# Nanobody variants against an actinomycete adenylyl-sulfate kinase

The target was adenylyl-sulfate kinase from Actinomycetes, an enzyme that phosphorylates adenosine 5′-phosphosulfate. The site comprised a helical surface and neighbouring loops.

Target sequence: MRPLEFDAVWINGSVGTGKTTTAEAVGAELERLGVPGAVIDVDWLRRAWPAPAGDRFNEALARANIRAIAANFREHGARVIVSAGVIEAAAELGLVSDALAARRMLHVLLTLDPVVAAARLQARHGEDAGLEWHLRRHPELAGILDRAGFKDEVVVDTTRLSPDAAARAIVARVFPPTGTRITE

Starting nanobody sequence: EVQLVESGGRLVRTGGSLRLSCAASGYTVSNYVSGWFRQAPGKEREVVAAIISKGSGAWYADSVKGRFTISRDNAKNTVYLQMNSLKPEDTAVYYCARYDIKRKGDIVQLLIIYWGQGTQVTVSS

All structures and binding changes were computed rather than measured, with outcomes reflecting how a predictive model rated each variant's interface. Each design was compared with the template, the best design up to that point. Nanobody numbering is sequential.

In the starting model, the binder's Val47, Ala50, Ile52, Ser53, Trp59 and Tyr99 lay along the target helix spanning Pro114 to Arg124. Binder residues 107 to 111, in CDR3, reached both this helix and the target segment from Thr159 to Pro163.

## Design 1: Gln109→Ser

With Gln109→Ser in CDR3, the design ranked lower than the start. The glutamine had hydrogen-bonded to the backbone of target Arg160 and rested against Leu161 and Ser162. The variant could not be placed reliably, but serine probably offered too little surface to cover this segment.

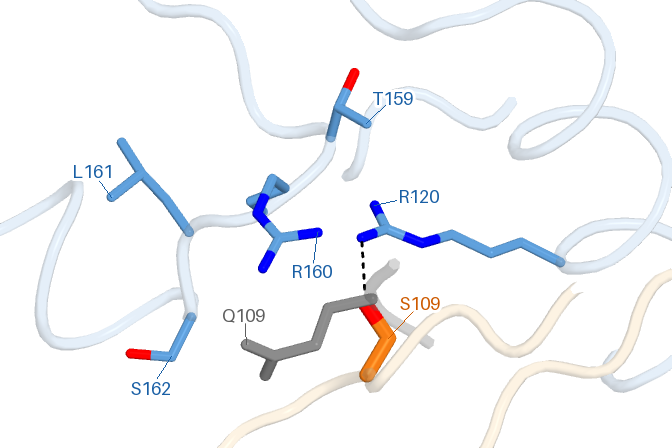
Gln109→Ser near target Arg160, Leu161 and Ser162, with the old side chain gray, the new one orange and target residues blue. Throughout, dashed lines are the polar contacts of just the one model drawn; some don't hold up in repeat predictions, and the text doesn't count them.

## Design 2: Tyr99→Phe

The modelled interface deteriorated with Tyr99→Phe. This CDR3 tyrosine had lain against target Val115 and Val116. Phenylalanine lacks only the hydroxyl, which suggested a role for that group, although neither the old contacts nor the uncertain new structure showed one.

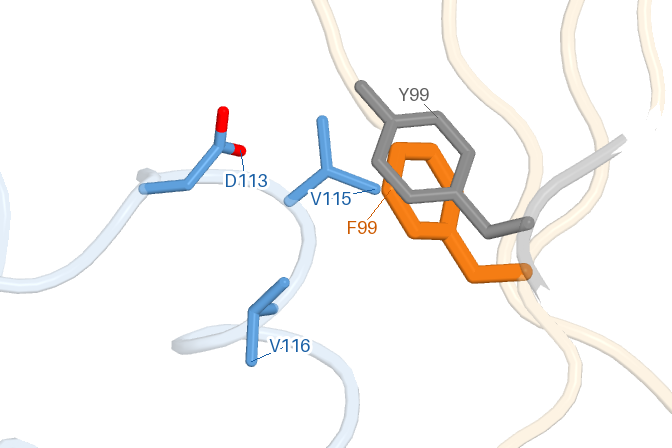
Tyr99→Phe beside target Asp113, Val115 and Val116.

## Design 3: Ile52→Asn

Ile52→Asn, in CDR2, came out behind in the prediction. Isoleucine had leaned on Gln122 of the target helix. No dependable binding mode emerged for the variant, possibly because a polar amide is costly to bury where a hydrocarbon had sat.

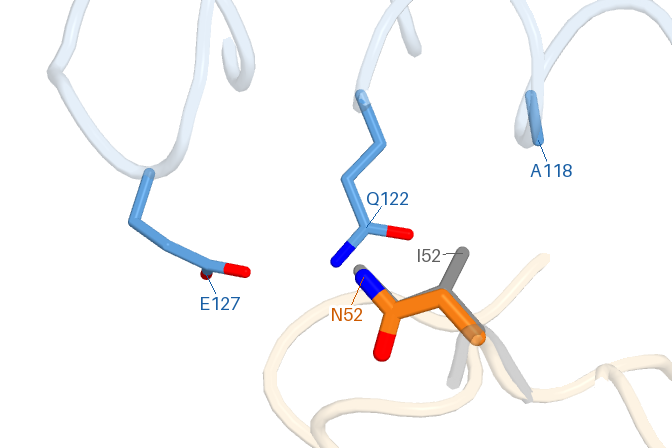
Ile52→Asn laid onto the template's pose, near target Ala118, Gln122 and Glu127.

## Design 4: Ile52→Thr

Ile52→Thr ranked worse than the template. Threonine keeps isoleucine's branched shape but is shorter and more polar, so it may have covered less of the helix around target Gln122. Its own contacts remained uncertain.

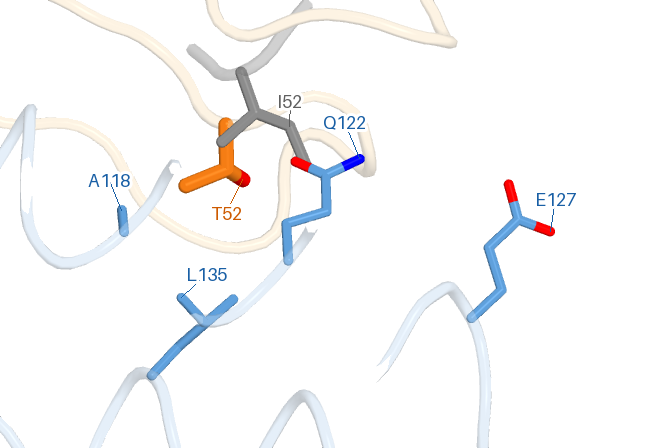
Ile52→Thr with target Ala118, Gln122, Glu127 and Leu135.

## Design 5: Val108→Asp

After Val108→Asp in CDR3, the modelled interaction got weaker. Valine had nestled against target Ala119 and Arg120 and made a backbone hydrogen bond to that arginine. Aspartate could in principle pair with arginine, but the model settled on no clear arrangement. Losing nonpolar packing probably outweighed any charge attraction.

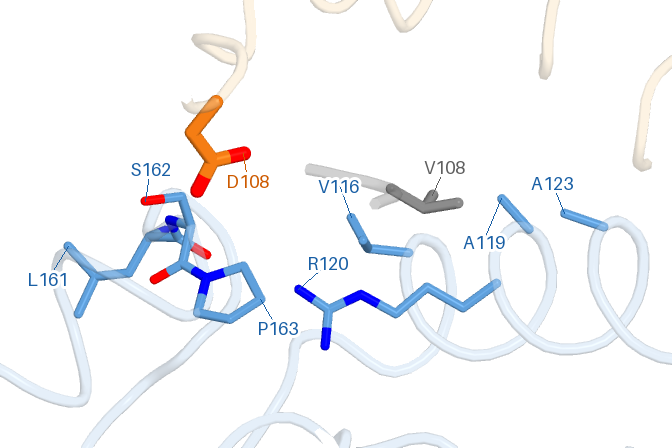
Val108→Asp laid onto the template's pose, among target Ala119, Arg120, Ala123 and Pro163.

## Design 6: Ile52→Arg

The design carrying Ile52→Arg ranked lower, leaving the start as the template. A long, charged side chain replaced the compact one beside target Gln122, and the binder's placement became doubtful. As with asparagine and threonine, the result suggested a preference for hydrocarbon here.

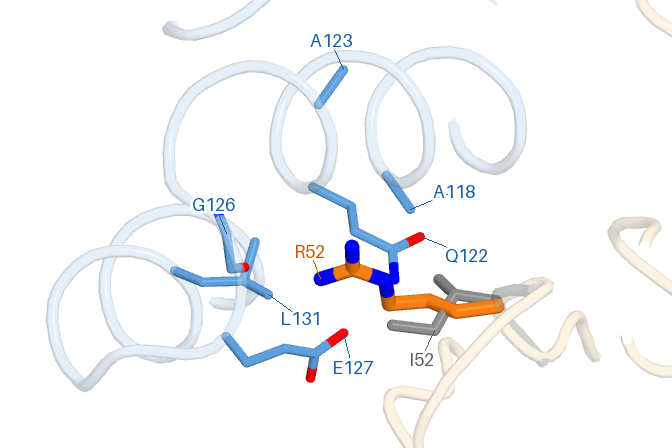
Ile52→Arg laid onto the template's pose, near target Ala118, Gln122 and Glu127.

## Design 7: Ile52→Leu

Ile52→Leu ranked far higher and became the template. Whereas isoleucine had packed against target Gln122 alone, leucine also reached Ala118 and Ala119. Elsewhere, binder Gln109 gained packing against target Arg160.

The two small alanines leave a shallow nonpolar patch on the helix. Leucine has the same size as isoleucine but branches one carbon farther from the backbone, which probably let it fill that patch. Shape therefore appeared to matter alongside hydrophobicity.

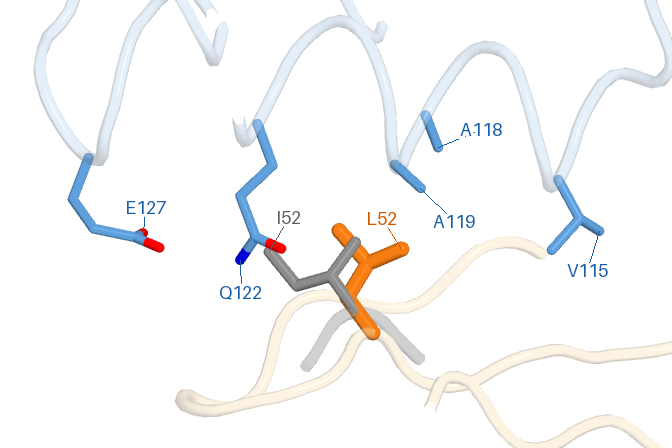
Ile52→Leu with target Ala118, Ala119 and Gln122.

## Design 8: Gln109→Asn

On the Leu52 template, Gln109→Asn made the modelled interaction much weaker. Glutamine had hydrogen-bonded to the backbone of target Arg160 and lain along Arg160 and Leu161. The variant's position was unresolved, but removing a methylene plausibly cost packing surface and drew the polar amide into a less suitable spot.

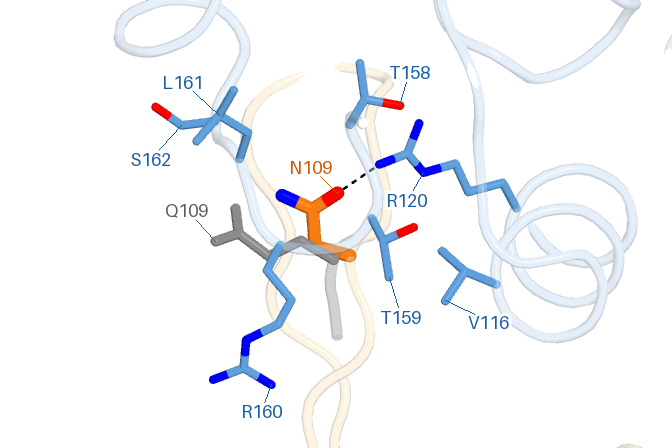
Gln109→Asn near target Arg160, Leu161 and Ser162.

## Design 9: Val33→Ile, Ile101→Arg and Arg103→Tyr

Together, Val33→Ile in CDR1 and Ile101→Arg and Arg103→Tyr in CDR3 ranked far worse. All three original residues had only grazed target Ala119, with Val33 also brushing target Val115. Added bulk or a relocated charge may have disturbed the fit, but the predicted complex was unreliable and no single change could be blamed.

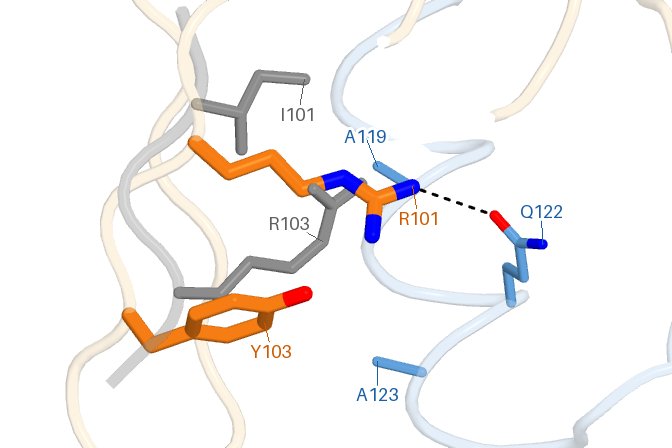
Arg103→Tyr and Ile101→Arg near target Ala119, Gln122 and Ala123.

## Design 10: Leu110→Ile

Leu110→Ile caused the modelled interface to deteriorate sharply. This CDR3 leucine had bridged both parts of the site, contacting target Val116, Thr159 and Arg160 while sharing a backbone-to-backbone hydrogen bond with Thr159. The variant gave no trustworthy geometry. Branching next to the backbone may have spoiled the packing, the hydrogen bond or both.

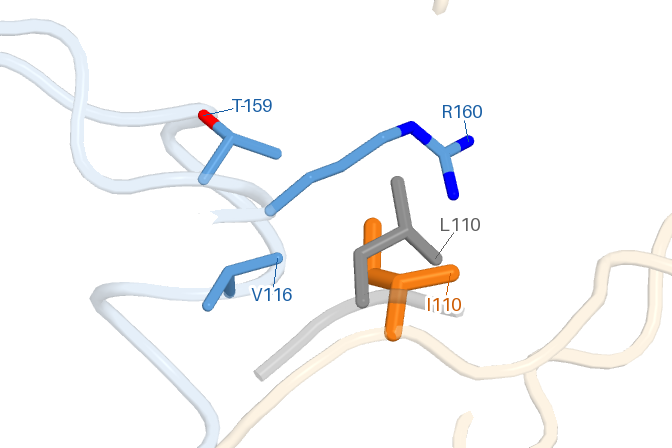
Leu110→Ile with target Val116, Thr159 and Arg160.

## Design 11: Tyr32→Ala

Tyr32→Ala left the ranking essentially unchanged and was not carried forward. Neither residue at this CDR1 position made consistent contact with the target, which probably explained why the ring was dispensable.

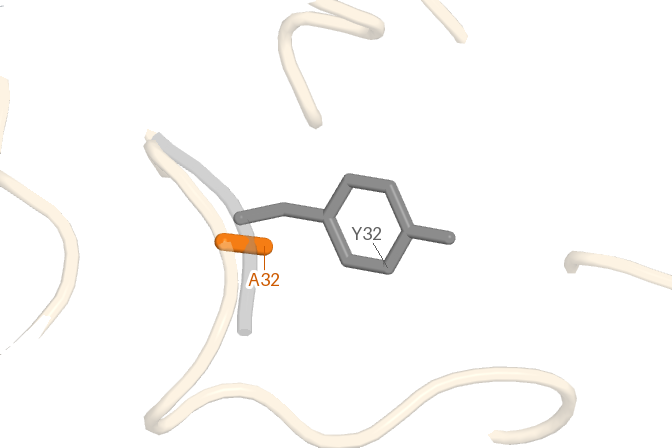
Tyr32→Ala, with no target residue close enough to be drawn.

## Design 12: Ile101→Leu

The modelled interface improved with Ile101→Leu, and this CDR3 change joined Leu52 in the template. Isoleucine had skimmed target Ala119, while leucine lightly touched both Val116 and Ala119. It may have fitted the nonpolar helix face better, though such marginal contacts explained little.

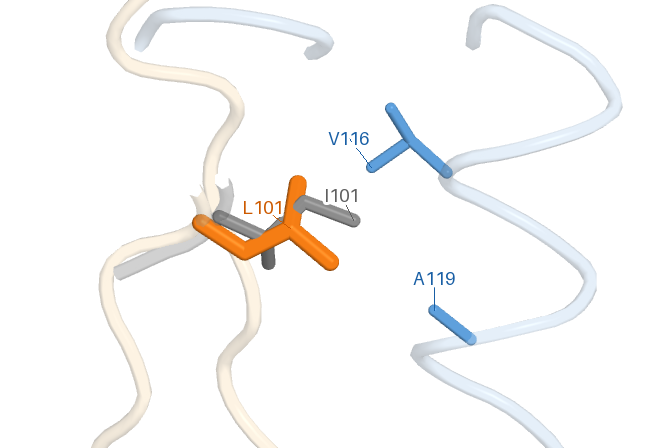
Ile101→Leu beside target Val116 and Ala119.

## Design 13: Ser34→Met, Gln109→Leu and Ile112→Lys

The combination of Ser34→Met, Gln109→Leu and Ile112→Lys came out ahead in the prediction, and all three entered the template. Binder position 34, in CDR1, had no persistent target contact before or after, and position 112, in CDR3, stayed at the fringe of target Arg160.

Binder Leu109 gave up the hydrogen bond to that arginine's backbone but still covered target Leu161 and Ser162. Alongside the serine and asparagine results, this suggested that packing mattered more at 109 than the hydrogen bond. The gain itself could not be assigned to any one change.

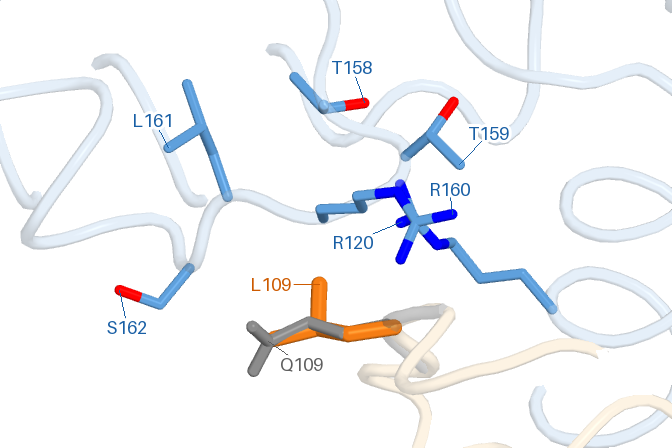
Gln109→Leu with target Arg160, Leu161 and Ser162.

## Design 14: Leu52→Asn, Arg103→Glu and Leu109→Glu

A design combining Leu52→Asn, Arg103→Glu and Leu109→Glu fell far behind in the prediction. Leu52 had covered target Ala118, Ala119 and Gln122, and Leu109 target Leu161 and Ser162, while Arg103 had only brushed target Ala119 and Ala123. No convincing complex was obtained. Making two packing residues polar was a likely cause, although the charge reversal could have contributed.

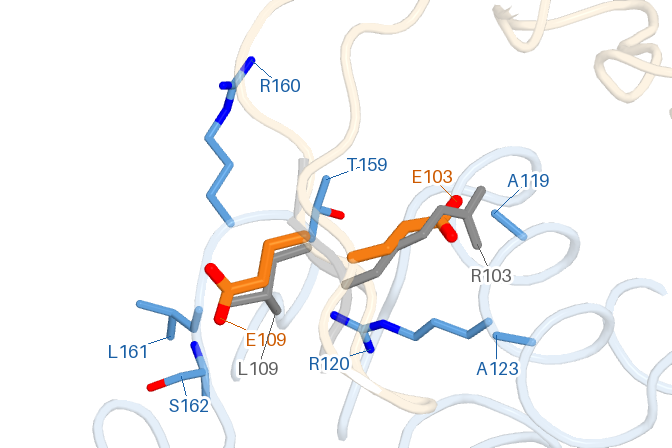
Leu109→Glu and Arg103→Glu near target Ala119, Ala123, Leu161 and Ser162.

## Design 15: Val33→Ala, Leu52→His and Leu109→Val

With Val33→Ala, Leu52→His and Leu109→Val, the design ranked far lower. Ala33 lost a faint contact with target Ala119, and His52 kept target Ala118 but lost Ala119 and Gln122. Packing at binder position 109 shifted from target Leu161 and Ser162 to Arg160 and Leu161.

The effects spread further. Binder Val47 and Ala50 came away from target Val115, and binder Ser53 lost its backbone hydrogen bond to target Gln122. New packing and a hydrogen bond between binder Tyr99 and target Asp113 did not compensate. The nanobody appeared to have shifted on the helix, though the responsible change was not isolated.

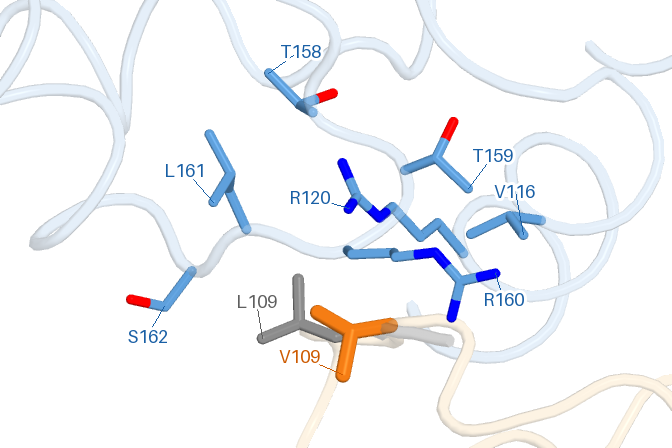
Leu109→Val near target Arg160, Leu161 and Ser162.

## Design 16: Gly55→His

Gly55→His, in CDR2, ranked about level with the template and was not kept. Glycine had scarcely reached target Glu127, whereas histidine lay against it and formed a hydrogen bond. That bond may merely have replaced ones both side chains could make with water.

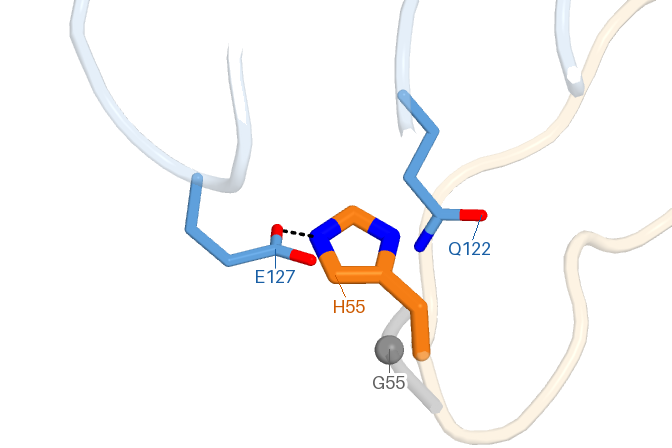
Gly55→His with target Gln122 and Glu127.

## The final design and what the target favored

Design 13 was the best overall and ranked far higher than the start. It carried Ser34→Met, Ile52→Leu, Ile101→Leu, Gln109→Leu and Ile112→Lys, and its interface was predicted with confidence.

Final sequence: EVQLVESGGRLVRTGGSLRLSCAASGYTVSNYVMGWFRQAPGKEREVVAAILSKGSGAWYADSVKGRFTISRDNAKNTVYLQMNSLKPEDTAVYYCARYDLKRKGDIVLLLKIYWGQGTQVTVSS

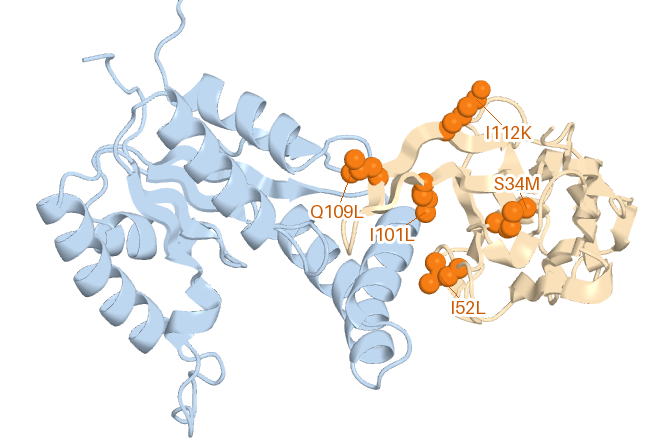
The final complex, with the target pale blue, the binder pale orange and side chains differing from the start as orange spheres.

The predictions favored closely fitted nonpolar side chains along the target helix. The clearest preference was leucine at binder position 52, over target Ala118, Ala119 and Gln122. Leucine was also preferred to isoleucine at 101, and tyrosine to phenylalanine at 99, where it joined binder Val47, Ala50 and Trp59 around target Val115.

Further along CDR3, the predictions favored valine at 108, leucine at 110 and a side chain with ample packing surface, such as leucine or glutamine, at 109. Backbone hydrogen bonds tied binder positions 108, 110 and 111 to target Arg120, Thr159 and Arg160. Binder Ile107 met target Pro163, and binder Asp106 formed a salt bridge with target Arg124, though neither position was varied.

The predictions gave no reward for an added hydrogen bond at 55. They argued against polar or charged residues at 52, aspartate at 108, short polar residues at 109 and isoleucine at 110.